# Shaping a minibinder for a BadM/Rrf2 family regulator

The binder covers a mostly helical surface of a BadM/Rrf2 family transcriptional regulator, where hydrophobic side chains lie among histidines, charged residues and a polar loop. All structures and binding outcomes here come from computation, not measurement.

Target: MRLTLFSDYTLRVLIYLGIKGGELATVGEIAEAYGISRNHLMKVVHHLATEGLVETVRGKGGGMRLAQAADAVVLGKVVRRTEASTALVECFDPATSECRIEGACNLQRFLGEALQAFYKVLDGYTLADLLRKRTRLRAILMPDLTGTARAGTRPAGRATPRR

Starting binder (78 residues): PEEDFSEEEREILAELKALGEQPEIDIKEFKRILEKMYKLGFRNFDSLALKVIEFMDKHPNFDDELKQEFFRLWFEAQ

Structure prediction before any mutation:
């Protein structure tokens, strides 16, 4: 069983924005951090904005941020929506289904139960749960923000090297 | 700008506009419009997709399942 790239990239955007903690992020910086297509990420951002999960800010210095608290973003709900049109097996796809025992098929029932159990597990987790190692994730995804803060040092006035 | 749209793409935009002028959105007709977009391939698909987003924004009670199908088709249109 494999999630689609759409689901994968959707979750990656949410994780990145969660780590940013409300600071604006661009499609370009997220694409660079993960090494993935800007065009695909832009499409994912439009989807997330339509869902009310992401807020976009237009213009120079713009970008995006989470529109909801990370602990309000339920993973099962997110993945159900990005996987909504994906059939698990041929029997679930009415356009291609040819199962001759369809009304009595135990395999279809068992796989349906497994799919429900998969989403039920994800319903127990939020985006906040994915961010438990935020400091480590920030260091991996945003090395310039954690390693190069020299331009923002200090003013000013009392240059004490001790501090 | 619309000057890069082919005659077929302009027809799709006209159908979308006509659909939005009806009192209620005909969901079957919207699906046919999306299928026409998908058959055209990638040339101006992103520009057409932005027009579809504008359409869906104007109709806030639009079918959620079709919204998800649209975003998925758009993502896969690469």
């Amino acid at each position: 069983m494999r999630l689609t790239l759409f689901s994968d990239y959707t979750l990656r955007v949410l994780i990145y924005l969660g780590i940013k903690g409300g600071e604006l992020a661009t499609v370009g910086e997220i694409a660079e951090a993960y090494g993935i297509s800007r065009n695909h990420l832009m499409k994912v951002v439009h989807h997330l904005a339509t869902e009310g999960l992401v807020e976009t800010v237009r213009g120079k210095g713009g970008g995006m941020r989470l529109a909801q608290a990370a602990d309000a973003v339920v993973l099962g709900k997110v993945v159900r929506r990005t996987e909504a049109s994906t059939a698990l097996v041929e029997c679930f796809d009415p356009a291609t289904s040819e199962c001759r025992i369809e009304g009595a098929c135990n395999l279809q029932r068992f796989l349906g139960e497994a799919l429900q159990a998969f989403y039920k597990v994800l319903d127990g987790y939020t985006l906040a749960d994915l961010l438990r190692k935020r400091t480590r994730l920030r260091a991996i995804l945003m090395p310039d923000l954690t390693g190069t803060a020299r331009a923002g040092t200090r003013p000013a006035g009392r240059a004490t090297p001790r501090r | 700008p619309e000057e890069d749209f082919s005659e077929e793409e302009r027809e799709i935009l006209a159908e979308l506009k006509a659909l939005g002028e009806q009192p209620e959105i005909d969901i079957k007709e919207f699906k046919r419009i999306l299928e026409k977009m998908y058959k055209l391939g990638f040339r101006n698909f992103d520009s057409l997709a932005l027009k579809v987003i504008e359409f869906m924004d104007k109709h806030p009670n639009f079918d959620d399942e079709l919204k998800q199908e649209f975003f998925r088709l758009w993502f896969e249109a690469q």

Every substitution is in the binder. Each mutant is built on and compared with the baseline, the best design so far.

## Mutant 1

What do Leu50Gly in helix 3 and Lys67Glu in helix 4 do?

Prediction: Computed binding goes down. Leu50 only grazes target His46, and Lys67 target Thr50. The mutant cannot be placed reliably, so its contacts are unknown. Glycine may loosen the helix, and glutamate may repel target Glu51.

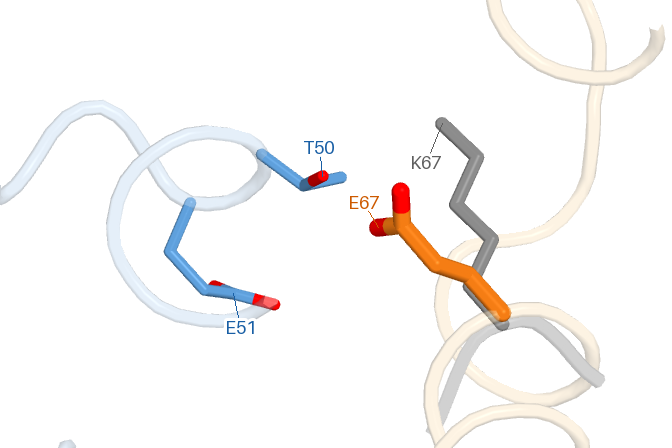
Lys67Glu overlaid on the baseline pose near target Thr50 and Glu51, with the old side chain gray, the new one orange and target residues blue. Here and below, any dashes link polar atoms that lie close in one sampled model; only those that persist from model to model count as bonds in the text.

## Mutant 2

How does the binder fare with Glu24Lys and Gln78Asp in loops, plus Gln68Asn in helix 4?

Prediction: It scores below the baseline, with no dependable pose. Gln68 hydrogen-bonds to target His47 and Glu51 and leans on Arg81, partners that a shorter asparagine might miss. Gln78 rests on target His40, while Glu24 has no lasting contact. No single substitution can be blamed.

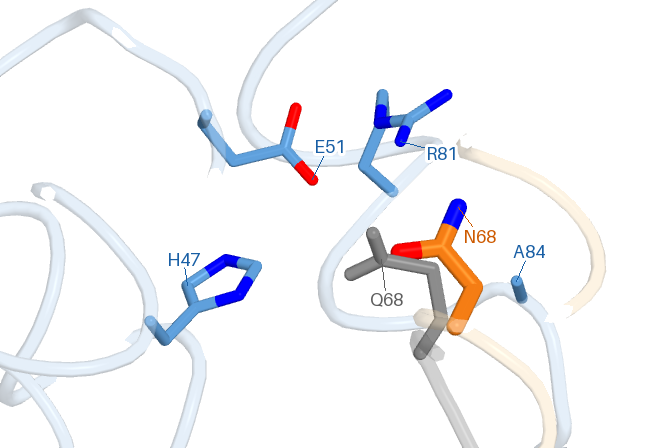
Gln68Asn overlaid near target His47, Glu51 and Arg81.

## Mutant 3

What follows from Arg72Tyr, Trp74Phe and Phe75Ile, all in helix 4?

Prediction: The trio is predicted to destabilize the complex. Trp74 lies against target Met42, Lys43 and His46, and Phe75 against Leu5, Phe6, Tyr9, His40 and Val44. Arg72 merely brushes the target. The new pose is uncertain, but smaller side chains at 74 and 75 plausibly leave gaps.

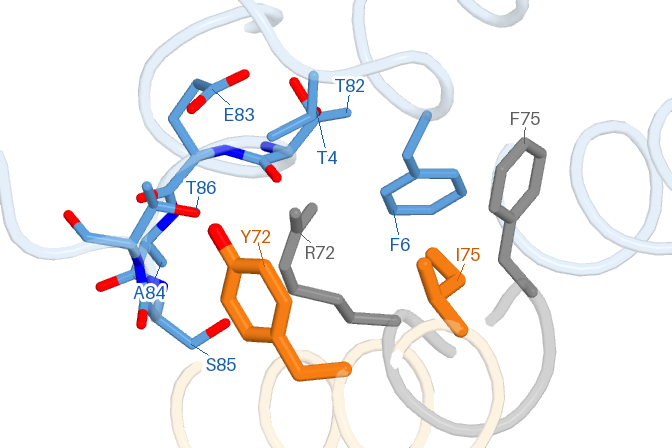
Phe75Ile and Arg72Tyr overlaid near target Phe6, Thr82 and Ser85.

## Mutant 4

What happens with Leu40Glu in helix 2 and Asp64Pro in helix 4?

Prediction: Computed binding falls, and the docking is unresolved. Binder Leu40 makes no steady contact, but Asp64 forms a salt bridge with target Arg81 that uncharged proline cannot keep.

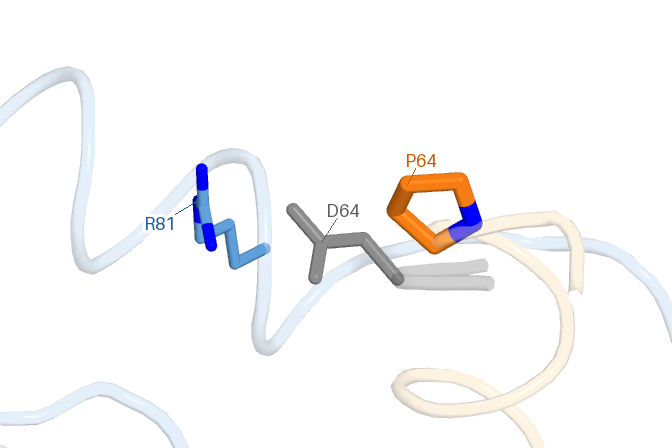
Asp64Pro beside target Arg81.

## Mutant 5

What is the effect of Gln68Glu and Trp74Tyr in helix 4?

Prediction: This pair scores below the baseline and yields no trustworthy pose. Glutamate would put a negative charge where Gln68 hydrogen-bonds to acidic target Glu51. Tyrosine offers target Met42, Lys43 and His46 less ring surface than tryptophan. Either could cost binding.

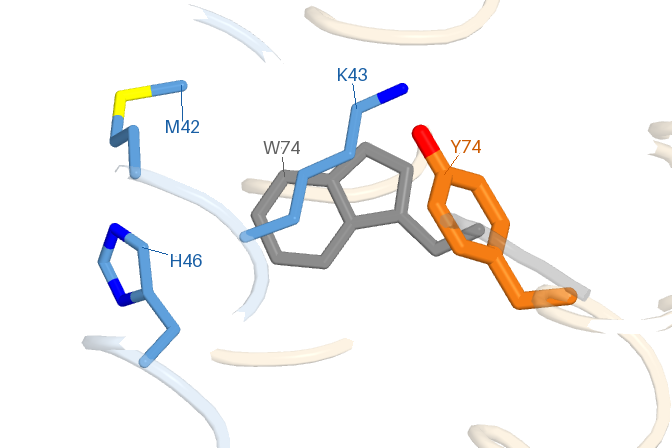
Trp74Tyr overlaid near target Met42, Lys43 and His46.

## Mutant 6

How do Leu50Val in helix 3 and Lys67Thr in helix 4 compare with the baseline?

Prediction: They are predicted to destabilize the complex. The original light contacts with target His46 and Thr50 explain little, and the mutant's placement is unclear. Both replacements are shorter and beta-branched, which may suit these helices poorly.

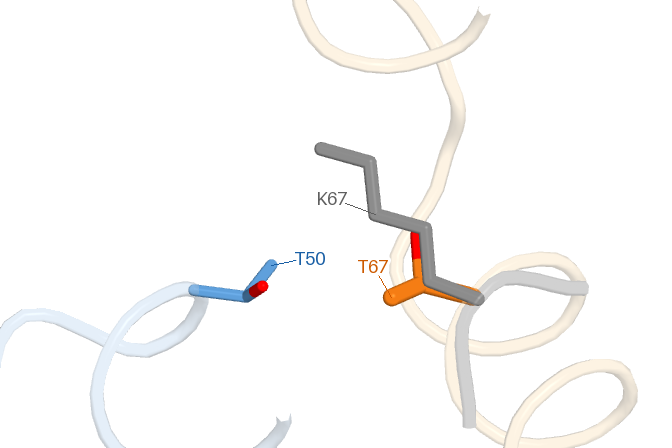
Lys67Thr overlaid near target Thr50.

## Mutant 7

What do Phe71Leu and Arg72Thr do in helix 4?

Prediction: Computed binding drops. Phe71 nestles among target Phe6, His46, His47 and Thr50, while Arg72 skims Phe6, Thr82, Ser85 and Thr86. No reliable pose emerges, but leucine may fill the aromatic site less well, and threonine lacks arginine's reach.

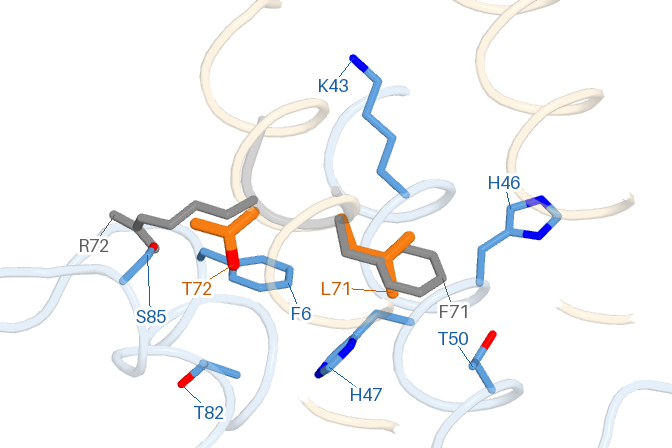
Phe71Leu and Arg72Thr overlaid near target Phe6, His46, His47 and Ser85.

## Mutant 8

What comes of Asp46Gln in helix 3 with Asp64Asn in helix 4?

Prediction: The mutant scores below the baseline, its position on the target uncertain. Asp46 pairs with target Lys43, and Asp64 with Arg81. Neutral amides can hydrogen-bond but cannot form these salt bridges, a possible cause of the decline.

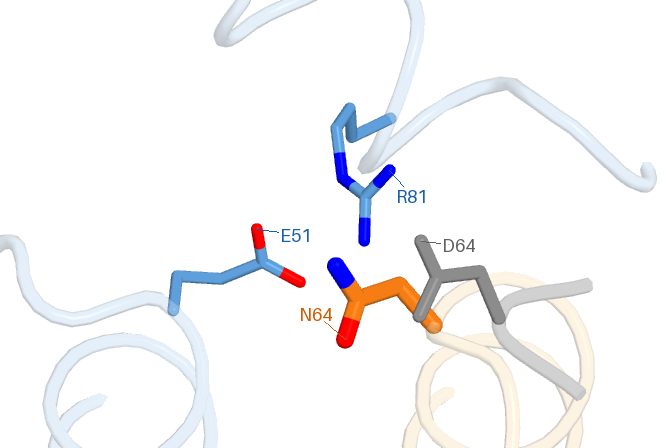
Asp64Asn overlaid near target Glu51 and Arg81.

## Mutant 9

What does Asp64Pro do alone in helix 4?

Prediction: Computed binding goes down, again without a firm pose. This isolates proline as unfavorable in the starting design, perhaps because the salt bridge to target Arg81 is lost.

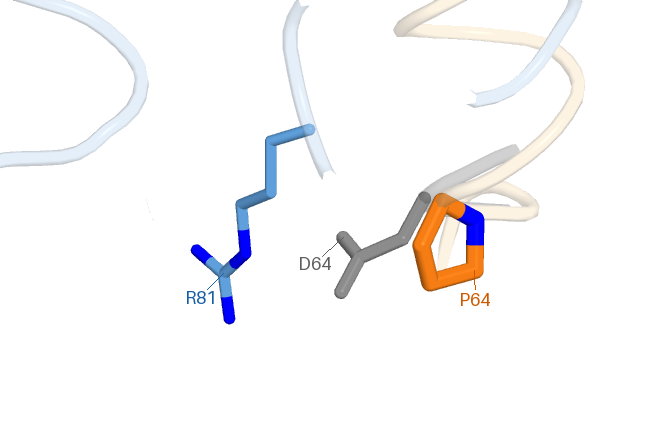
Asp64Pro with target Arg81.

## Mutant 10

How do Ser47Ala and Phe55Ile in helix 3 fare with Gln78Asp at the C-terminus?

Prediction: Computed binding goes up, and this becomes the baseline. Where Gln78 rested on target His40, Asp78 hydrogen-bonds to Asn39. Binder positions 47 and 55 have no steady contact before or after. The new bond may help, but the credit cannot be divided, and Gln78Asp also appeared in the lower-scoring mutant 2.

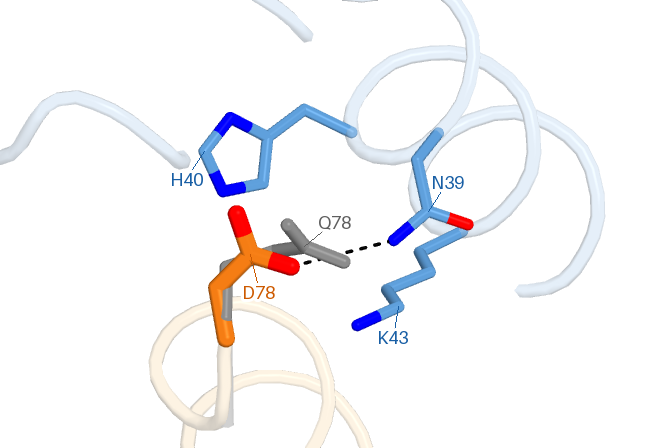
Gln78Asp beside target Asn39, His40 and Lys43.

## Mutant 11

What happens with Arg72Glu and Ala77Asp in helix 4?

Prediction: They are predicted to destabilize the complex severely, leaving no credible pose. In this baseline, Arg72 lies against target Phe6 and hydrogen-bonds to Ser85, contacts that shorter, oppositely charged glutamate may lose. Ala77 has no steady contact, though aspartate there could weaken the helix.

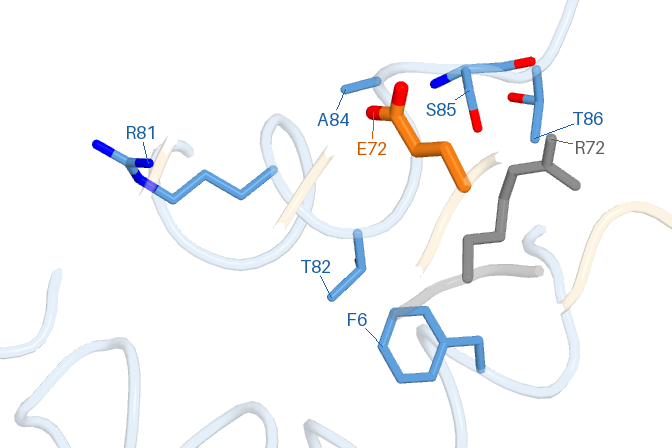
Arg72Glu overlaid near target Phe6, Ser85 and Thr86.

## Mutant 12

What results from Met56Phe in helix 3 and Gln68Ser in helix 4?

Prediction: The mutant scores above the baseline and replaces it. Position 68 gives up target His47, Glu51 and Arg81 for the loop: serine sits against Ala84 and Ser85, hydrogen-bonding to Ser85's backbone and side chain. Binder Asp57 gains contact with target Thr50, while Asp46 loses its bridge to target Lys43. A small hydroxyl seems to suit the loop, although Phe56, with no steady contact, may contribute indirectly.

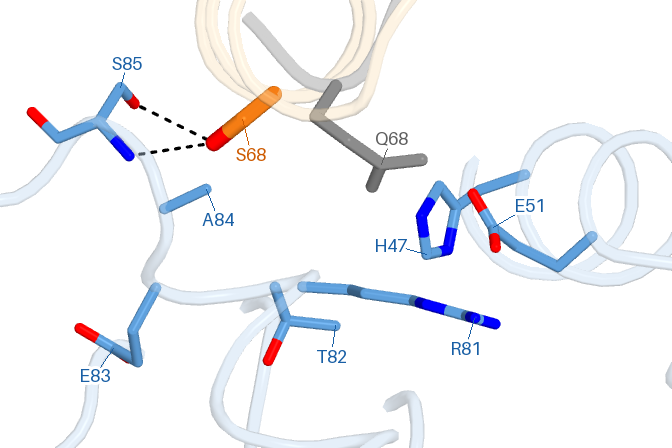
Gln68Ser among target His47, Glu51, Ala84 and Ser85.

## Mutant 13

How does helix 4 respond to Phe71Tyr and Phe75Thr?

Prediction: Computed binding plunges, and the pose is undetermined. Tyrosine adds a hydroxyl where Phe71 fits among target Phe6, His46, His47 and Thr50. Small, polar threonine probably cannot cover target Leu5, Phe6, Tyr9 and Val44 as Phe75 does.

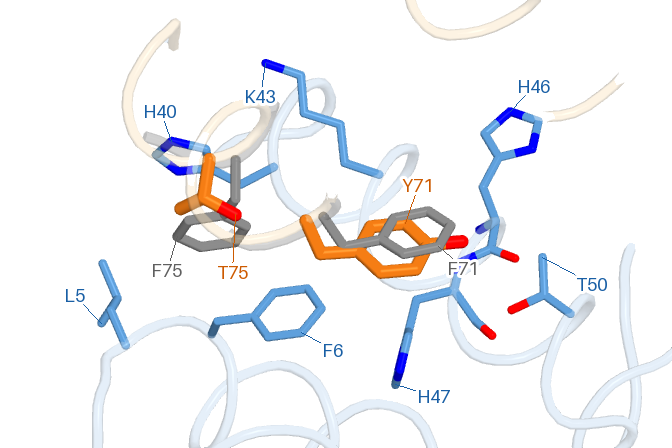
Phe75Thr and Phe71Tyr overlaid near target Leu5, Phe6, His46 and His47.

## Mutant 14

What do Ser68Gln and Phe71Trp do in helix 4?

Prediction: This mutant scores far below the baseline. Gln68 still touches target Ala84 but loses serine's hydrogen bonds to Ser85. Trp71 keeps target Phe6, His47 and Thr50 but loses His46. Binder Asp64 stops packing against target Arg81, and Lys67 loses a salt bridge to target Glu51, although the bridge from Asp46 to target Lys43 returns. The added bulk may displace the helix.

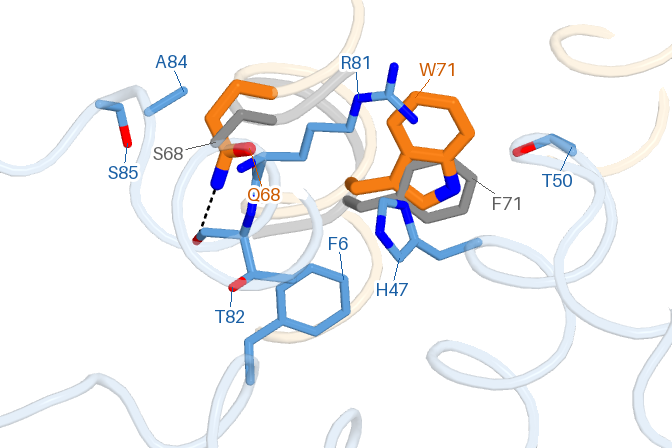
Ser68Gln and Phe71Trp near target Phe6, His47, Ala84 and Ser85.

## Mutant 15

What does Asp64Pro do in the present baseline?

Prediction: It is predicted to stabilize the complex and is carried forward. Here Asp64 bridges to target Arg81 but also sits near like-charged Glu51. Proline keeps the packing against Arg81 without that repulsion, and binder Asp46 regains target Lys43. Proline also tends to suit the start of a helix. The contrast with mutant 9 suggests that the intervening substitutions change the balance at this site.

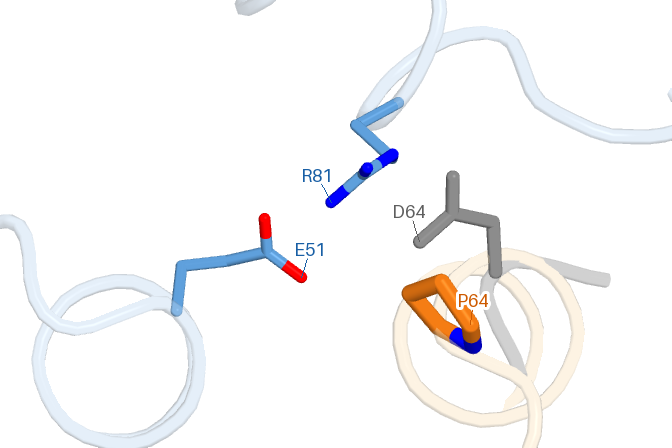
Asp64Pro beside target Glu51 and Arg81.

## Mutant 16

What is the effect of Asp78Ile at the C-terminus?

Prediction: Computed binding falls sharply, with no convincing pose. Asp78 now hydrogen-bonds to target Asn39, rests on His40 and forms a salt bridge with Lys43. Isoleucine's side chain can make neither polar interaction, which likely explains the loss.

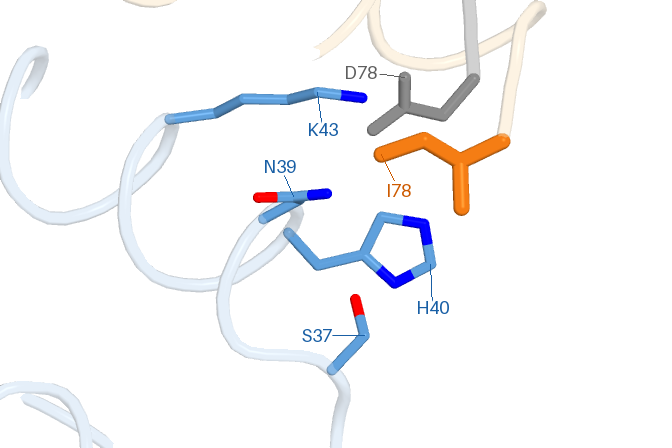
Asp78Ile beside target Asn39, His40 and Lys43.

## Mutant 17

How does Lys67Phe fare in helix 4?

Prediction: It scores well below the baseline and cannot be docked reliably. Lys67 lies against target Thr50, a contact that alone hardly explains so large a drop. A rigid, uncharged ring may fit this polar edge worse than flexible lysine.

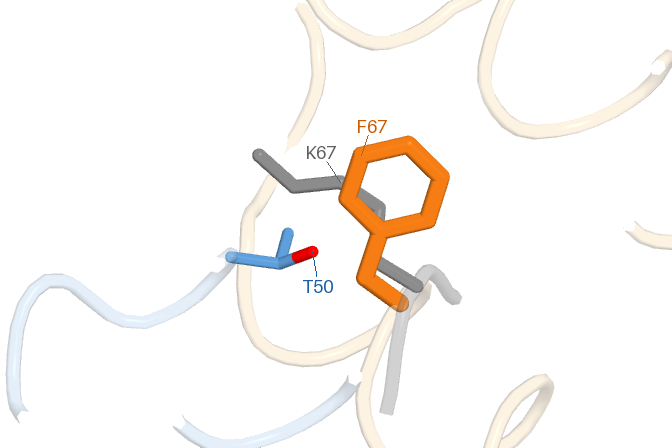
Lys67Phe beside target Thr50.

## Mutant 18

What follows from Leu40Glu in helix 2 and Ala49Gly in helix 3?

Prediction: Computed binding rises, and both are kept. Neither position contacts the target steadily, before or after, so the effect is presumably indirect. Binder Asp46 gains a hydrogen bond to target Asn39, and Ser68 one to the backbone of target Thr82. Glu65 replaces Glu69 in packing against target Ser85, while Phe71 loses target Thr50.

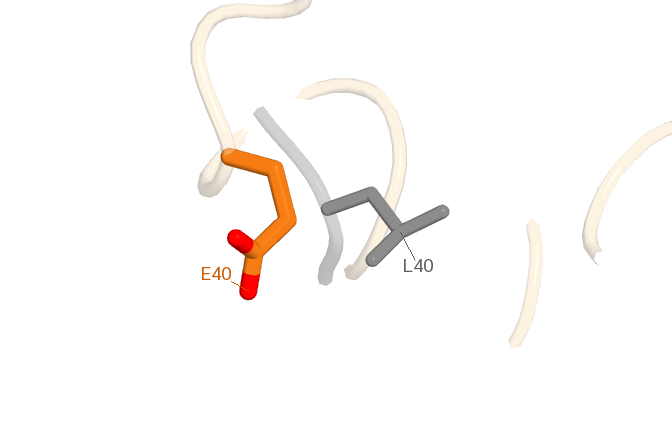
Leu40Glu, with no target residue close enough to draw.

## What this target wants from a binder

Mutant 18 is the best design, with a confidently modelled interface and predicted binding far above the start. It carries Leu40Glu, Ser47Ala, Ala49Gly, Phe55Ile, Met56Phe, Asp64Pro, Gln68Ser and Gln78Asp.

Final binder: PEEDFSEEEREILAELKALGEQPEIDIKEFKRILEKMYKEGFRNFDALGLKVIEIFDKHPNFDPELKSEFFRLWFEAD

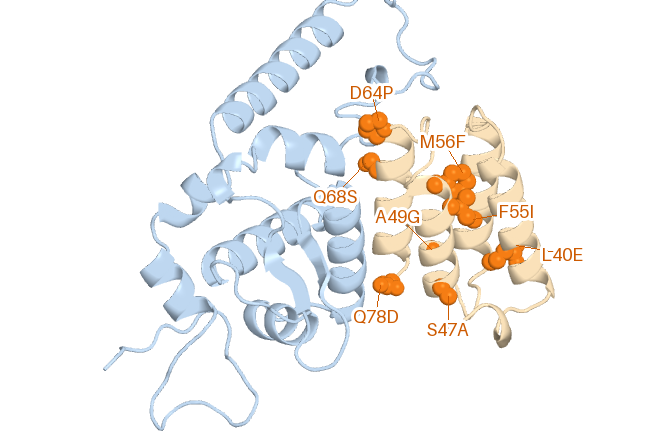
The final complex, with the target pale blue, the binder pale orange and side chains that differ from the start as orange spheres.

The predictions favor an aromatic core on helix 4: Phe71 against target Phe6, His46 and His47, Trp74 against Met42, Lys43 and His46, and Phe75 against Leu5, Phe6, Tyr9, His40 and Val44. Every mutant altering these scores lower, though each carries more than one substitution. From helix 3, Leu50 and Ile53 add hydrophobic contact with target His46.

Around this core, the predictions favor polar partners. Acidic Asp46 and Asp78 meet target Asn39 and Lys43, and flexible, basic Lys67 meets target Thr50 and Glu51. Small Ser68 hydrogen-bonds to the target's loop backbone, with long Arg72 also reaching target Ser85. Proline at 64 packs against target Arg81, but is favored only after other substitutions are in place.

The clearest things to avoid, each predicted to cost much binding on its own, are isoleucine at 78 and phenylalanine at 67. Resizing the core aromatics or placing an acid at 68 or 72 also looks unfavorable, on the weaker evidence of combined substitutions.